# Tuning an antibody Fv against an ABM domain protein

The antibody Fv in this study covered a patch of helix, strand and loop on an ABM domain-containing protein from Actinomycetota, a surface mixing hydrophobic and charged side chains. All structures and outcomes described here are computed predictions, plausible but never checked by experiment.

Target sequence: MIVVAKPALLAKLTAKDGQRDALLSVIADLGMRNVSGETGTEVYVAHKDQNDENVVWFYEMYSDNDALAAHGGSDAMKDFGRATGDYMSSRAELIFLEPVCAKGLEL

Starting antibody: VH: QVQLVQSGAEVKKPGASVKVSCKASGYNFATSEMHWVRQAPGQGLEWMGWIMPIMAITNYAQKVQGRVTMTADTSTSTAYMDLRSLRSDDTAVYYCARMDWNGENTVWGQGTTVTVSS VL: DIVMTQTPLSLSVTPGQPASISCKSSQSFPNPYLLKLFYWYLQKPGQPPQLLIYEVSKRASGVPDRFSGSGSGTDFTLKISRVEAEDVGIYYCMQSVFDPFTFGQGTKVEIK

Co-folded model of the target and the binder:
């Protein structure tokens, strides 16, 4: 019997100088509204980097690859990309992960 | 070894569409960006857009926005670029390229010549 | 759009001699993360482009150490310490910091 791991990722978003709070405001409003109805988006957490004042880290976990593709390819994600793009100094870096063990969330 | 093998040359009339394929091997296709770049005869390189297959995220250059669709089939490790409403200035060699975020593991396909003429 | 301006557009070099290619961007690359998104490609006659340099100065796998990259801000340079016959082709700089991603117009390197 094969248990398929839930896909997860880290996303590193780098804001333009002085723009991280504006970026986080879009994330906290539009970003969180967009995922509120996505039952396949199980974890969606934005973090400030404590050493680089321009950096935001996302940790994300999805129920399966179809849920990940549905999130990434959605019109809502395109709208999010447009709304955040003016605050970012480069495109996001994505690091794909396979969760192995957890406390505080369901694998 | 990483390898990208593209479909063969195409000759099209203005107003038609073309779909170029790019079959990948030797790396994790689903989690790597696939870029499309074209080169008109005697001209430089022009970036057209990219797709992240596992997320189905696409980003298109504004010049081709509305006429291009980039797709990926992770089960066959094949990327596709569909360019519609062709014009004579779309005549070019079309390349697929696998790129990491920082470009370190960049590999290009052999190119697909698309000729658009009356 | 970011304009990447290469000079010269053409070089004719005696074998064994150095070559230097400049690339200027229309906007500055002011921080270390942005430097990761600057590249040099070589397109040999009849071939697709191939990666030479990524992150301004890091050589791609299999690229000889006679190739070196440097630069910051708006000014970037590719140097070939001793040009060989296999180095002929068109060299392009590229940036992927700002949409759309853009290439320089190319520098043709020939052996005289």
């Amino acid at each position: 019997m094969i248990v398929v791991a839930k896909p997860a990722l880290l996303a590193k978003l780098t804001a333009k100088d002085g723009q991280r709070d504006a970026l986080l405001s879009v994330i906290a409003d539009l970003g969180m509204r967009n995922v509120s109805g996505e039952t396949g988006t199980e974890v969606y957490v934005a973090h400030k980097d404590q050493n680089d004042e321009n950096v935001v880290w996302f940790y994300e976990m999805y129920s399966d690859n179809d849920a990940l593709a549905a999130h990434g390819g959605s019109d809502a994600m395109k709208d999010f990309g447009r709304a955040t793009g003016d605050y970012m100094s480069s495109r996001a870096e994505l690091i794909f992960l396979e969760p192995v063990c957890a406390k505080g969330l369901e694998l | 070894q990483v390898q990208l093998v593209q479909s063969g040359a195409e000759v099209k009339k203005p107003g038609a569409s073309v779909k170029v394929s790019c079959k990948a091997s030797g790396y994790n296709f689903a989690t790597s960006e696939m870029h499309w770049v074209r080169q008109a005869p005697g001209q430089g390189l022009e970036w057209m857009g990219w797709i992240m297959p596992i997320m189905a995220i696409t980003n298109y250059a504004q010049k081709v926005q509305g006429r291009v669709t980039m797709t990926a089939d992770t089960s066959t490790s094949t990327a596709y670029m569909d360019l519609r409403s062709l014009r004579s200035d779309d005549t070019a060699v079309y390349y697929c390229a696998r790129m990491d975020w920082n470009g370190e593991n960049t590999v290009w396909g052999q190119g697909t010549t698309v000729t658009v003429s009356s | 759009d970011i304009v990447m301006t290469q000079t010269p557009l053409s070089l004719s070099v005696t074998p064994g001699q150095p070559a230097s290619i400049s690339c200027k961007s229309s906007q500055s690359f002011p921080n270390p993360y942005l430097l990761k998104l600057f590249y040099w490609y070589l397109q040999k006659p009849g071939q697709p482009p191939q990666l030479l340099i990524y992150e301004v100065s890091k050589r791609a796998s299999g690229v000889p150490d006679r190739f070196s990259g440097s630069g910051s801000g708006t000014d970037f340079t590719l140097k070939i310490s001793r040009v060989e016959a296999e180095d002929v082709g068109i060299y392009y700089c590229m940036q992927s910091v700002f949409d759309p991603f853009t290439f320089g117009q190319g520098t043709k390197v020939e052996i005289k």

Numbering runs sequentially along each chain rather than following an antibody scheme. Antibody residues are labelled heavy-chain or light-chain, and unlabelled residues belong to the target.

Initially, CDR-H2 lay against Leu68 and Gly72 in the helical region and Phe96 on a strand, while CDR-H1, CDR-H3 and CDR-L3 met the loop residue Arg91.

## Heavy-chain M52I + W101Y

Heavy-chain Met52 rested on Phe96. Heavy-chain Trp101 lay against Arg91 and Glu93, hydrogen bonding to Arg91 and the Ala92 backbone. Computed binding went up sharply, and this variant became the current lead.

The isoleucine still met Phe96. The tyrosine kept the tryptophan's packing and directed its side-chain hydrogen bond to the Arg91 backbone. CDR-H2 also gained contacts with Ala69, Met77 and Lys78, so the more compact pair may have let the antibody settle closer.

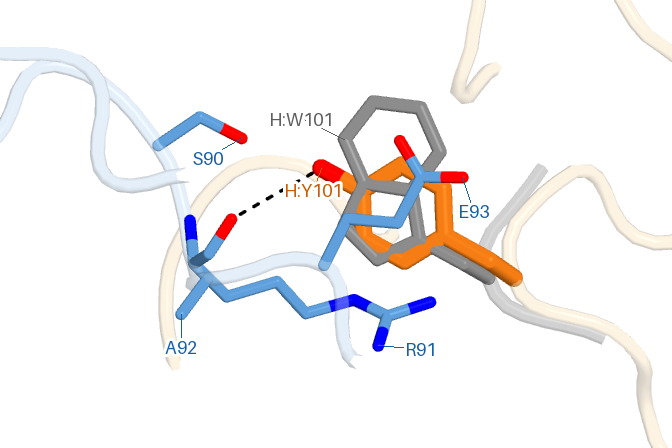
Heavy-chain W101Y, with the old side chain gray, the new one orange and target Ser90 to Glu93 blue. Here and below, any dashes link polar atoms that lie close in one sampled model; the description keeps to bonds found in a majority of the models.

## Heavy-chain D100Y + Y101V

In CDR-H3, heavy-chain Asp100 grazed Arg91, while heavy-chain Tyr101 engaged Arg91 and Glu93. The pair was predicted to be severely damaging.

The variant could not be placed reliably on the target, leaving its contacts unknown. A bulky ring followed by a branched residue may have distorted the loop.

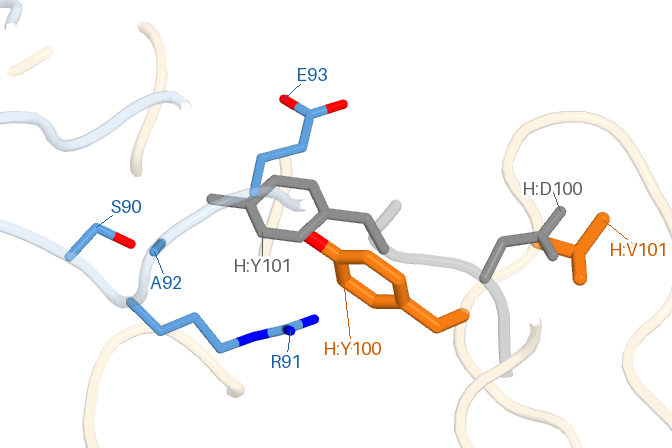
Heavy-chain D100Y + Y101V, overlaid on the earlier pose beside target Ser90 to Glu93.

## Heavy-chain A56G + light-chain P30E

Heavy-chain Ala56 touched the helix residue Ala69, whereas light-chain Pro30 had no lasting target contact. The predicted effect was negative.

The glycine only brushed Gly73, and CDR-H2 lost Met77 and Lys78, although the light chain gained some contacts. Removing the methyl group probably cost packing, and either mutation could have loosened its loop.

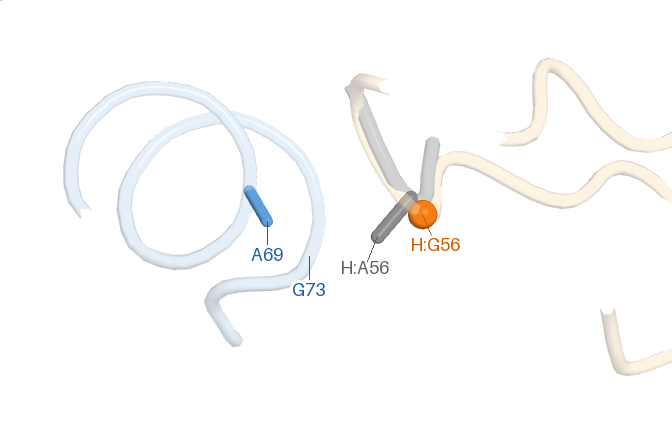
Heavy-chain A56G with target Ala69 and Gly73.

## Heavy-chain E33D + light-chain F98M

Heavy-chain Glu33 formed a salt bridge with Arg91, and light-chain Phe98 leaned on Ser89. The calculation disfavored this variant.

The methionine shifted to Ser90, and light-chain Ser96 gained a hydrogen bond to Arg91, but the salt bridge disappeared. Aspartate carries the same charge on a side chain one carbon shorter, so it probably lacked the reach.

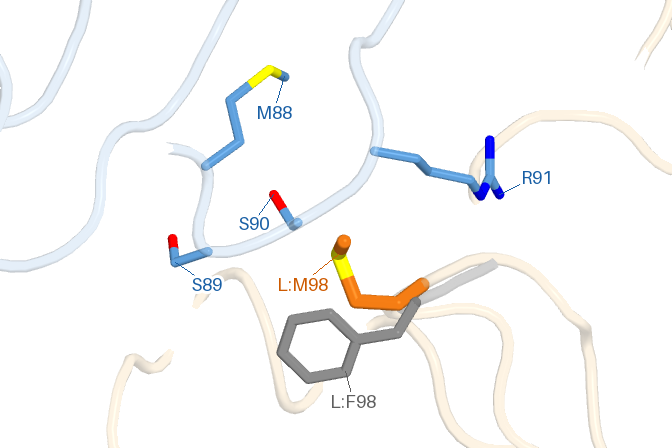
Light-chain F98M with target Met88 to Arg91.

## Heavy-chain D100E + light-chain Y33D

Heavy-chain Asp100 scarcely reached Arg91, and light-chain Tyr33 had no stable contact in the current lead. The mutations were predicted to be helpful together, and both were carried forward.

The glutamate still only grazed Arg91, while the new aspartate sat near Asp52, where like charges would normally repel. These contacts did not explain the gain.

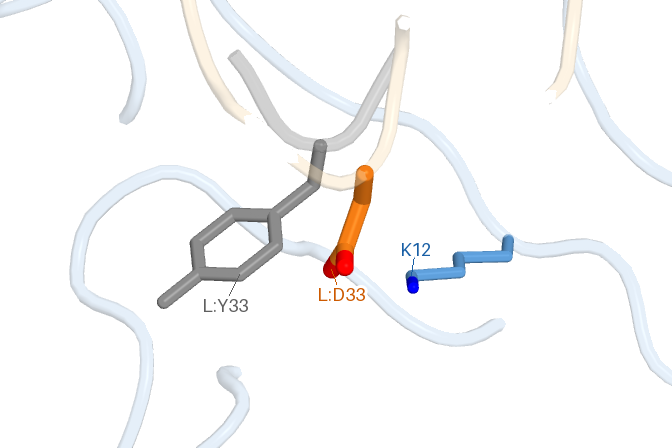
Light-chain Y33D with target Lys12.

## Heavy-chain I52L + N59G

Heavy-chain Ile52 packed against Phe96, and heavy-chain Asn59 lightly touched Lys78. Computed binding went down.

The leucine still met Phe96, but neighboring residues lost Leu9, Asn65 and a hydrogen bond to Lys78. Altered branching or a more flexible backbone may have displaced CDR-H2.

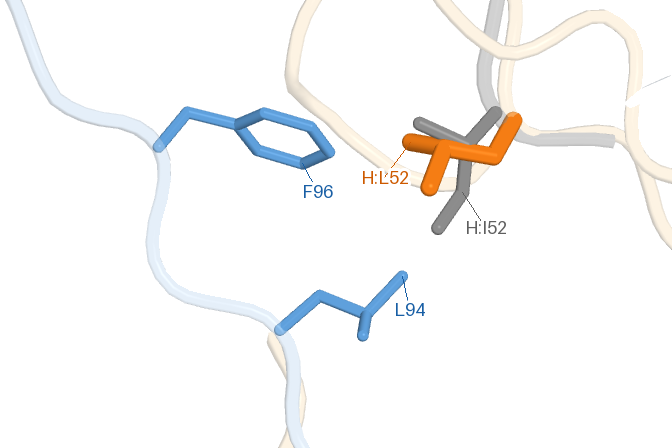
Heavy-chain I52L with target Leu94 and Phe96.

## Heavy-chain N59I + Y101H

Heavy-chain Asn59 skimmed Lys78, while the heavy-chain Tyr101 side chain hydrogen bonded to the Arg91 backbone. This combination was predicted to be harmful.

The histidine kept the packing but lost that bond, and the isoleucine found no steady partner. Either could have been responsible, though another decline on replacing the asparagine suggested that it might support CDR-H2.

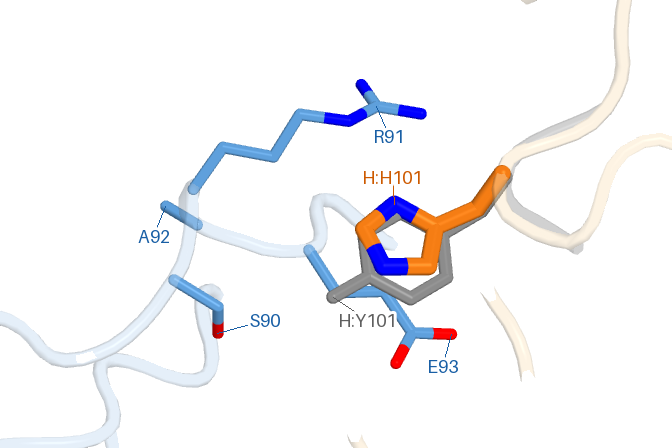
Heavy-chain Y101H with target Ser90 to Glu93.

## Heavy-chain A56V + light-chain V97R

Heavy-chain Ala56 contacted Ala69. Light-chain Val97, in CDR-L3, rested on Ser90 and paired backbone to backbone with Arg91. The mutations were predicted to be tolerated, without enough benefit to replace the current lead.

Both new residues preserved those contacts, and the arginine added a hydrogen bond to the Ser89 backbone. Losing a bond between heavy-chain Thr58 and Lys78 may have offset it.

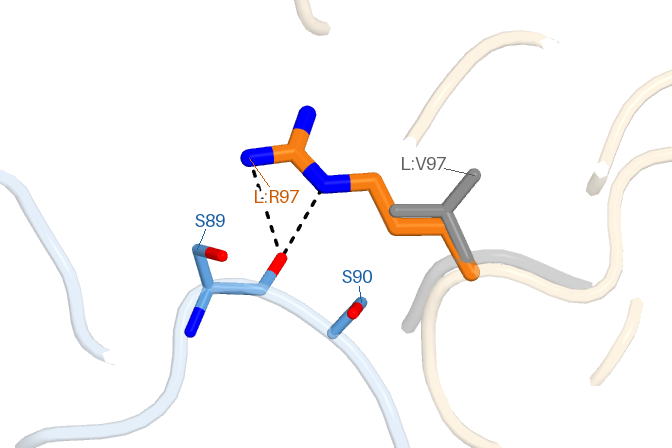
Light-chain V97R with target Ser89 and Ser90.

## Heavy-chain T31L + light-chain S96W

Heavy-chain Thr31 sat against Phe96, and the backbone of light-chain Ser96 hydrogen bonded to Arg91. The predicted effect was strongly negative.

No dependable pose emerged. Both mutations added bulk, and a tryptophan might have crowded the space around Arg91, but no contacts were available to confirm this.

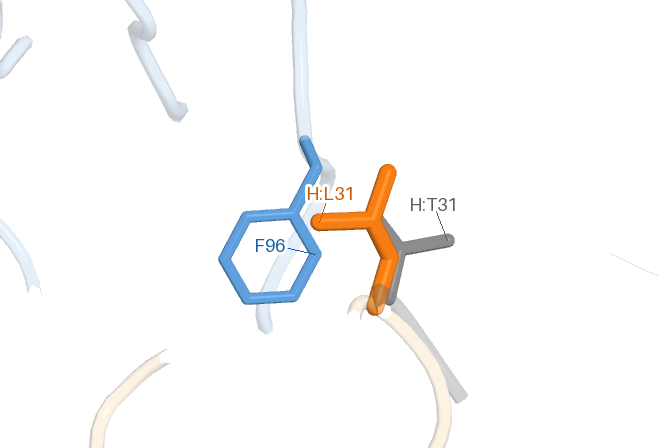
Heavy-chain T31L with target Phe96.

## Heavy-chain I57M + light-chain V97R

Heavy-chain Ile57 covered Gly72 and Met77, while light-chain Val97 met Ser90 and Arg91. The calculation favored this variant, which became the current lead.

The methionine retained only Gly72, and heavy-chain Tyr101 gave up some contact with Arg91. However, the arginine again bonded to the Ser89 backbone, light-chain Phe98 reached Ser90, and light-chain Asp99 formed a salt bridge with Arg91. A better fit of CDR-L3 plausibly helped, although V97R had brought no net gain with its previous partner.

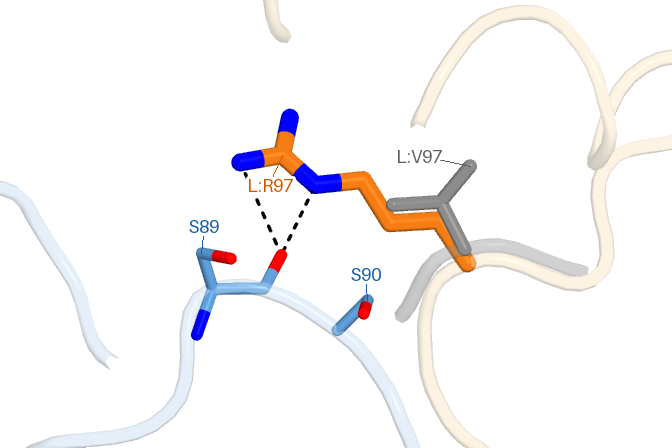
Light-chain V97R beside target Ser89 and Ser90.

## Heavy-chain Y101H + light-chain S96E

Heavy-chain Tyr101 now lay on Ala92 and Glu93 and bonded to the Arg91 backbone. Light-chain Ser96 only brushed Arg91. Computed binding hardly moved, and the current lead stayed.

Both replacements made only glancing contact with Arg91. The tyrosine may have mattered less once CDR-L3 engaged that loop more fully.

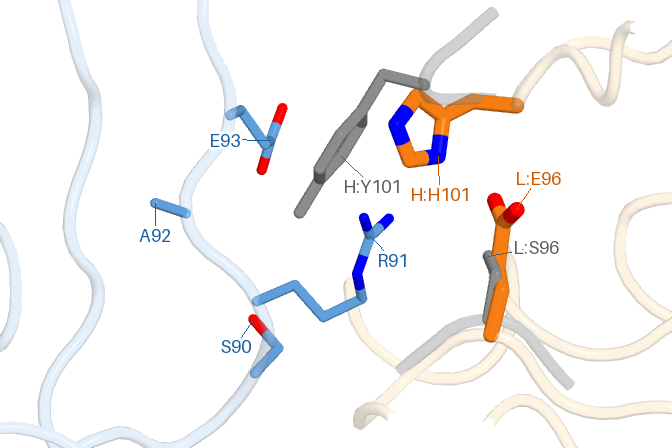
Heavy-chain Y101H + light-chain S96E with target Ser90 to Glu93.

## Heavy-chain I52V + Y101D

Heavy-chain Ile52 touched Phe96, and heavy-chain Tyr101 spanned Arg91 to Glu93. The pair was predicted to be harmless but offered no advantage and was not kept.

The valine, branched like isoleucine, preserved the Phe96 contact, while the aspartate had no stable partner. Light-chain Asp33 no longer sat near Asp52, so reduced repulsion may have compensated for lost contacts.

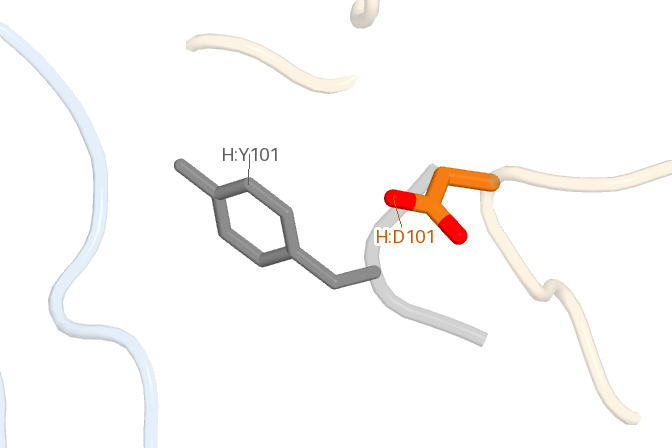
Heavy-chain Y101D, with the earlier antibody overlaid on the new pose and no target residue near enough to draw.

## Heavy-chain A56H + T58Q

Heavy-chain Ala56 rested on Ala69, and heavy-chain Thr58 hydrogen bonded to Lys78. The predicted effect was neutral, leaving the current lead in place.

The histidine maintained the packing, but the glutamine did not engage Lys78. Bonds to a flexible lysine may have been worth little in competition with water.

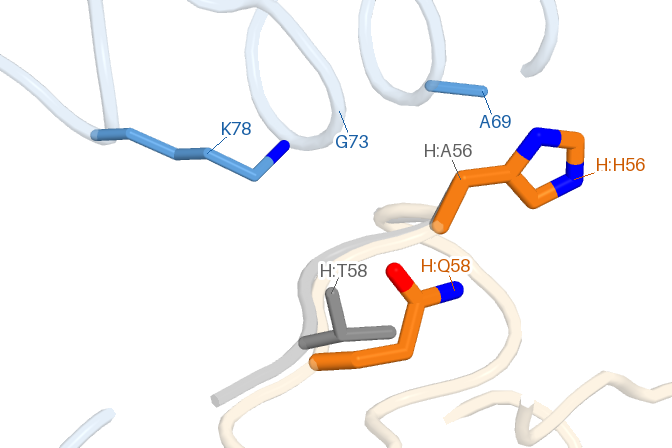
Heavy-chain A56H + T58Q with target Ala69, Gly73 and Lys78.

## Heavy-chain A56V + E100D

Heavy-chain Ala56 met Ala69, while heavy-chain Glu100 had no persistent contact. Computed binding stayed about level, and neither mutation was retained.

The valine kept the Ala69 contact, the aspartate stayed clear of the target, and heavy-chain Tyr101 regained packing against Arg91. Both sites apparently had room for conservative changes.

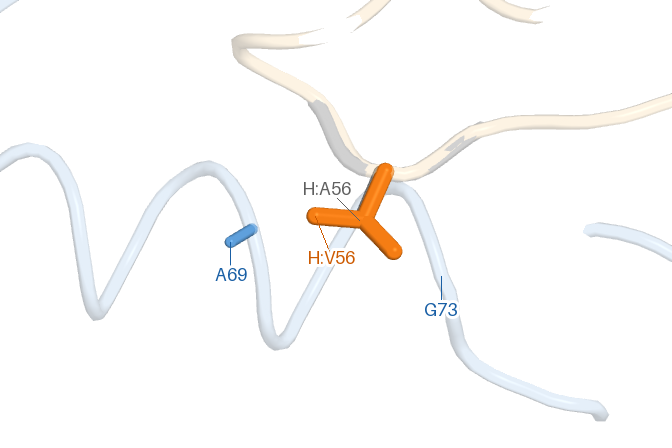
Heavy-chain A56V with target Ala69 and Gly73.

## Heavy-chain T31Y + I52F

Heavy-chain Thr31 and heavy-chain Ile52 both pressed against Phe96. Making both aromatic was predicted to be damaging.

Both rings contacted Phe96, and the phenylalanine also reached Leu94. The contacts did not account for the decline, though the rings may have been too bulky to fit comfortably together.

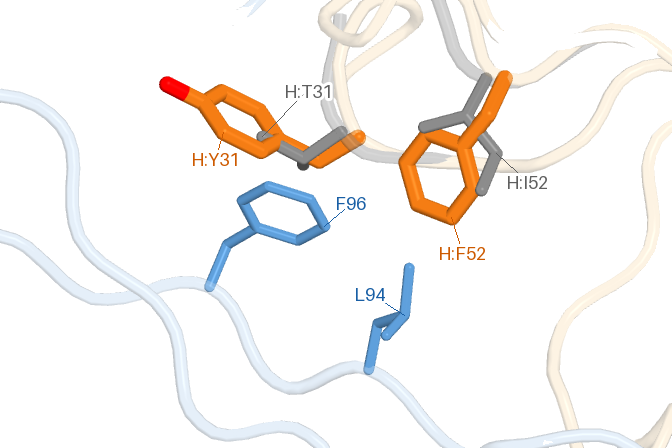
Heavy-chain T31Y + I52F with target Leu94 and Phe96.

## The final design and what the predictions favor

The best design combined heavy-chain M52I + I57M + D100E + W101Y with light-chain Y33D + V97R. Its predicted binding was far better than that of the starting antibody, and its interface was modelled with confidence.

Final antibody: VH: QVQLVQSGAEVKKPGASVKVSCKASGYNFATSEMHWVRQAPGQGLEWMGWIIPIMAMTNYAQKVQGRVTMTADTSTSTAYMDLRSLRSDDTAVYYCARMEYNGENTVWGQGTTVTVSS VL: DIVMTQTPLSLSVTPGQPASISCKSSQSFPNPDLLKLFYWYLQKPGQPPQLLIYEVSKRASGVPDRFSGSGSGTDFTLKISRVEAEDVGIYYCMQSRFDPFTFGQGTKVEIK

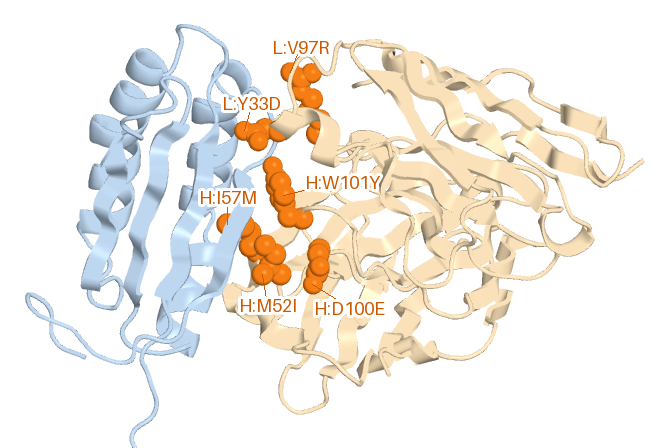
The final complex, with the target pale blue, the antibody pale orange and the mutated side chains as orange spheres.

Because mutations came in pairs, preferences at single positions remain inferences. Over Phe96 and the helical region, the predictions favor moderate-sized side chains: threonine at heavy-chain 31, isoleucine or valine at heavy-chain 52, and hydrophobic residues at heavy-chain 54, 55 and 57. Heavy-chain 56 accepts alanine or something larger against Ala69.

Around Arg91, they favor acids that can reach it, namely heavy-chain Glu33 and light-chain Asp99. Light-chain Arg97 adds hydrogen bonds to the target loop's backbone, and light-chain Phe98 and light-chain Phe101 supply aromatic packing. Tyrosine suits heavy-chain 101 but appears replaceable once these contacts are present.

The predictions argue against shortening heavy-chain Glu33, introducing glycine into CDR-H2, replacing heavy-chain Asn59, crowding Phe96 with paired rings, or placing large aromatics at heavy-chain 100 or light-chain 96.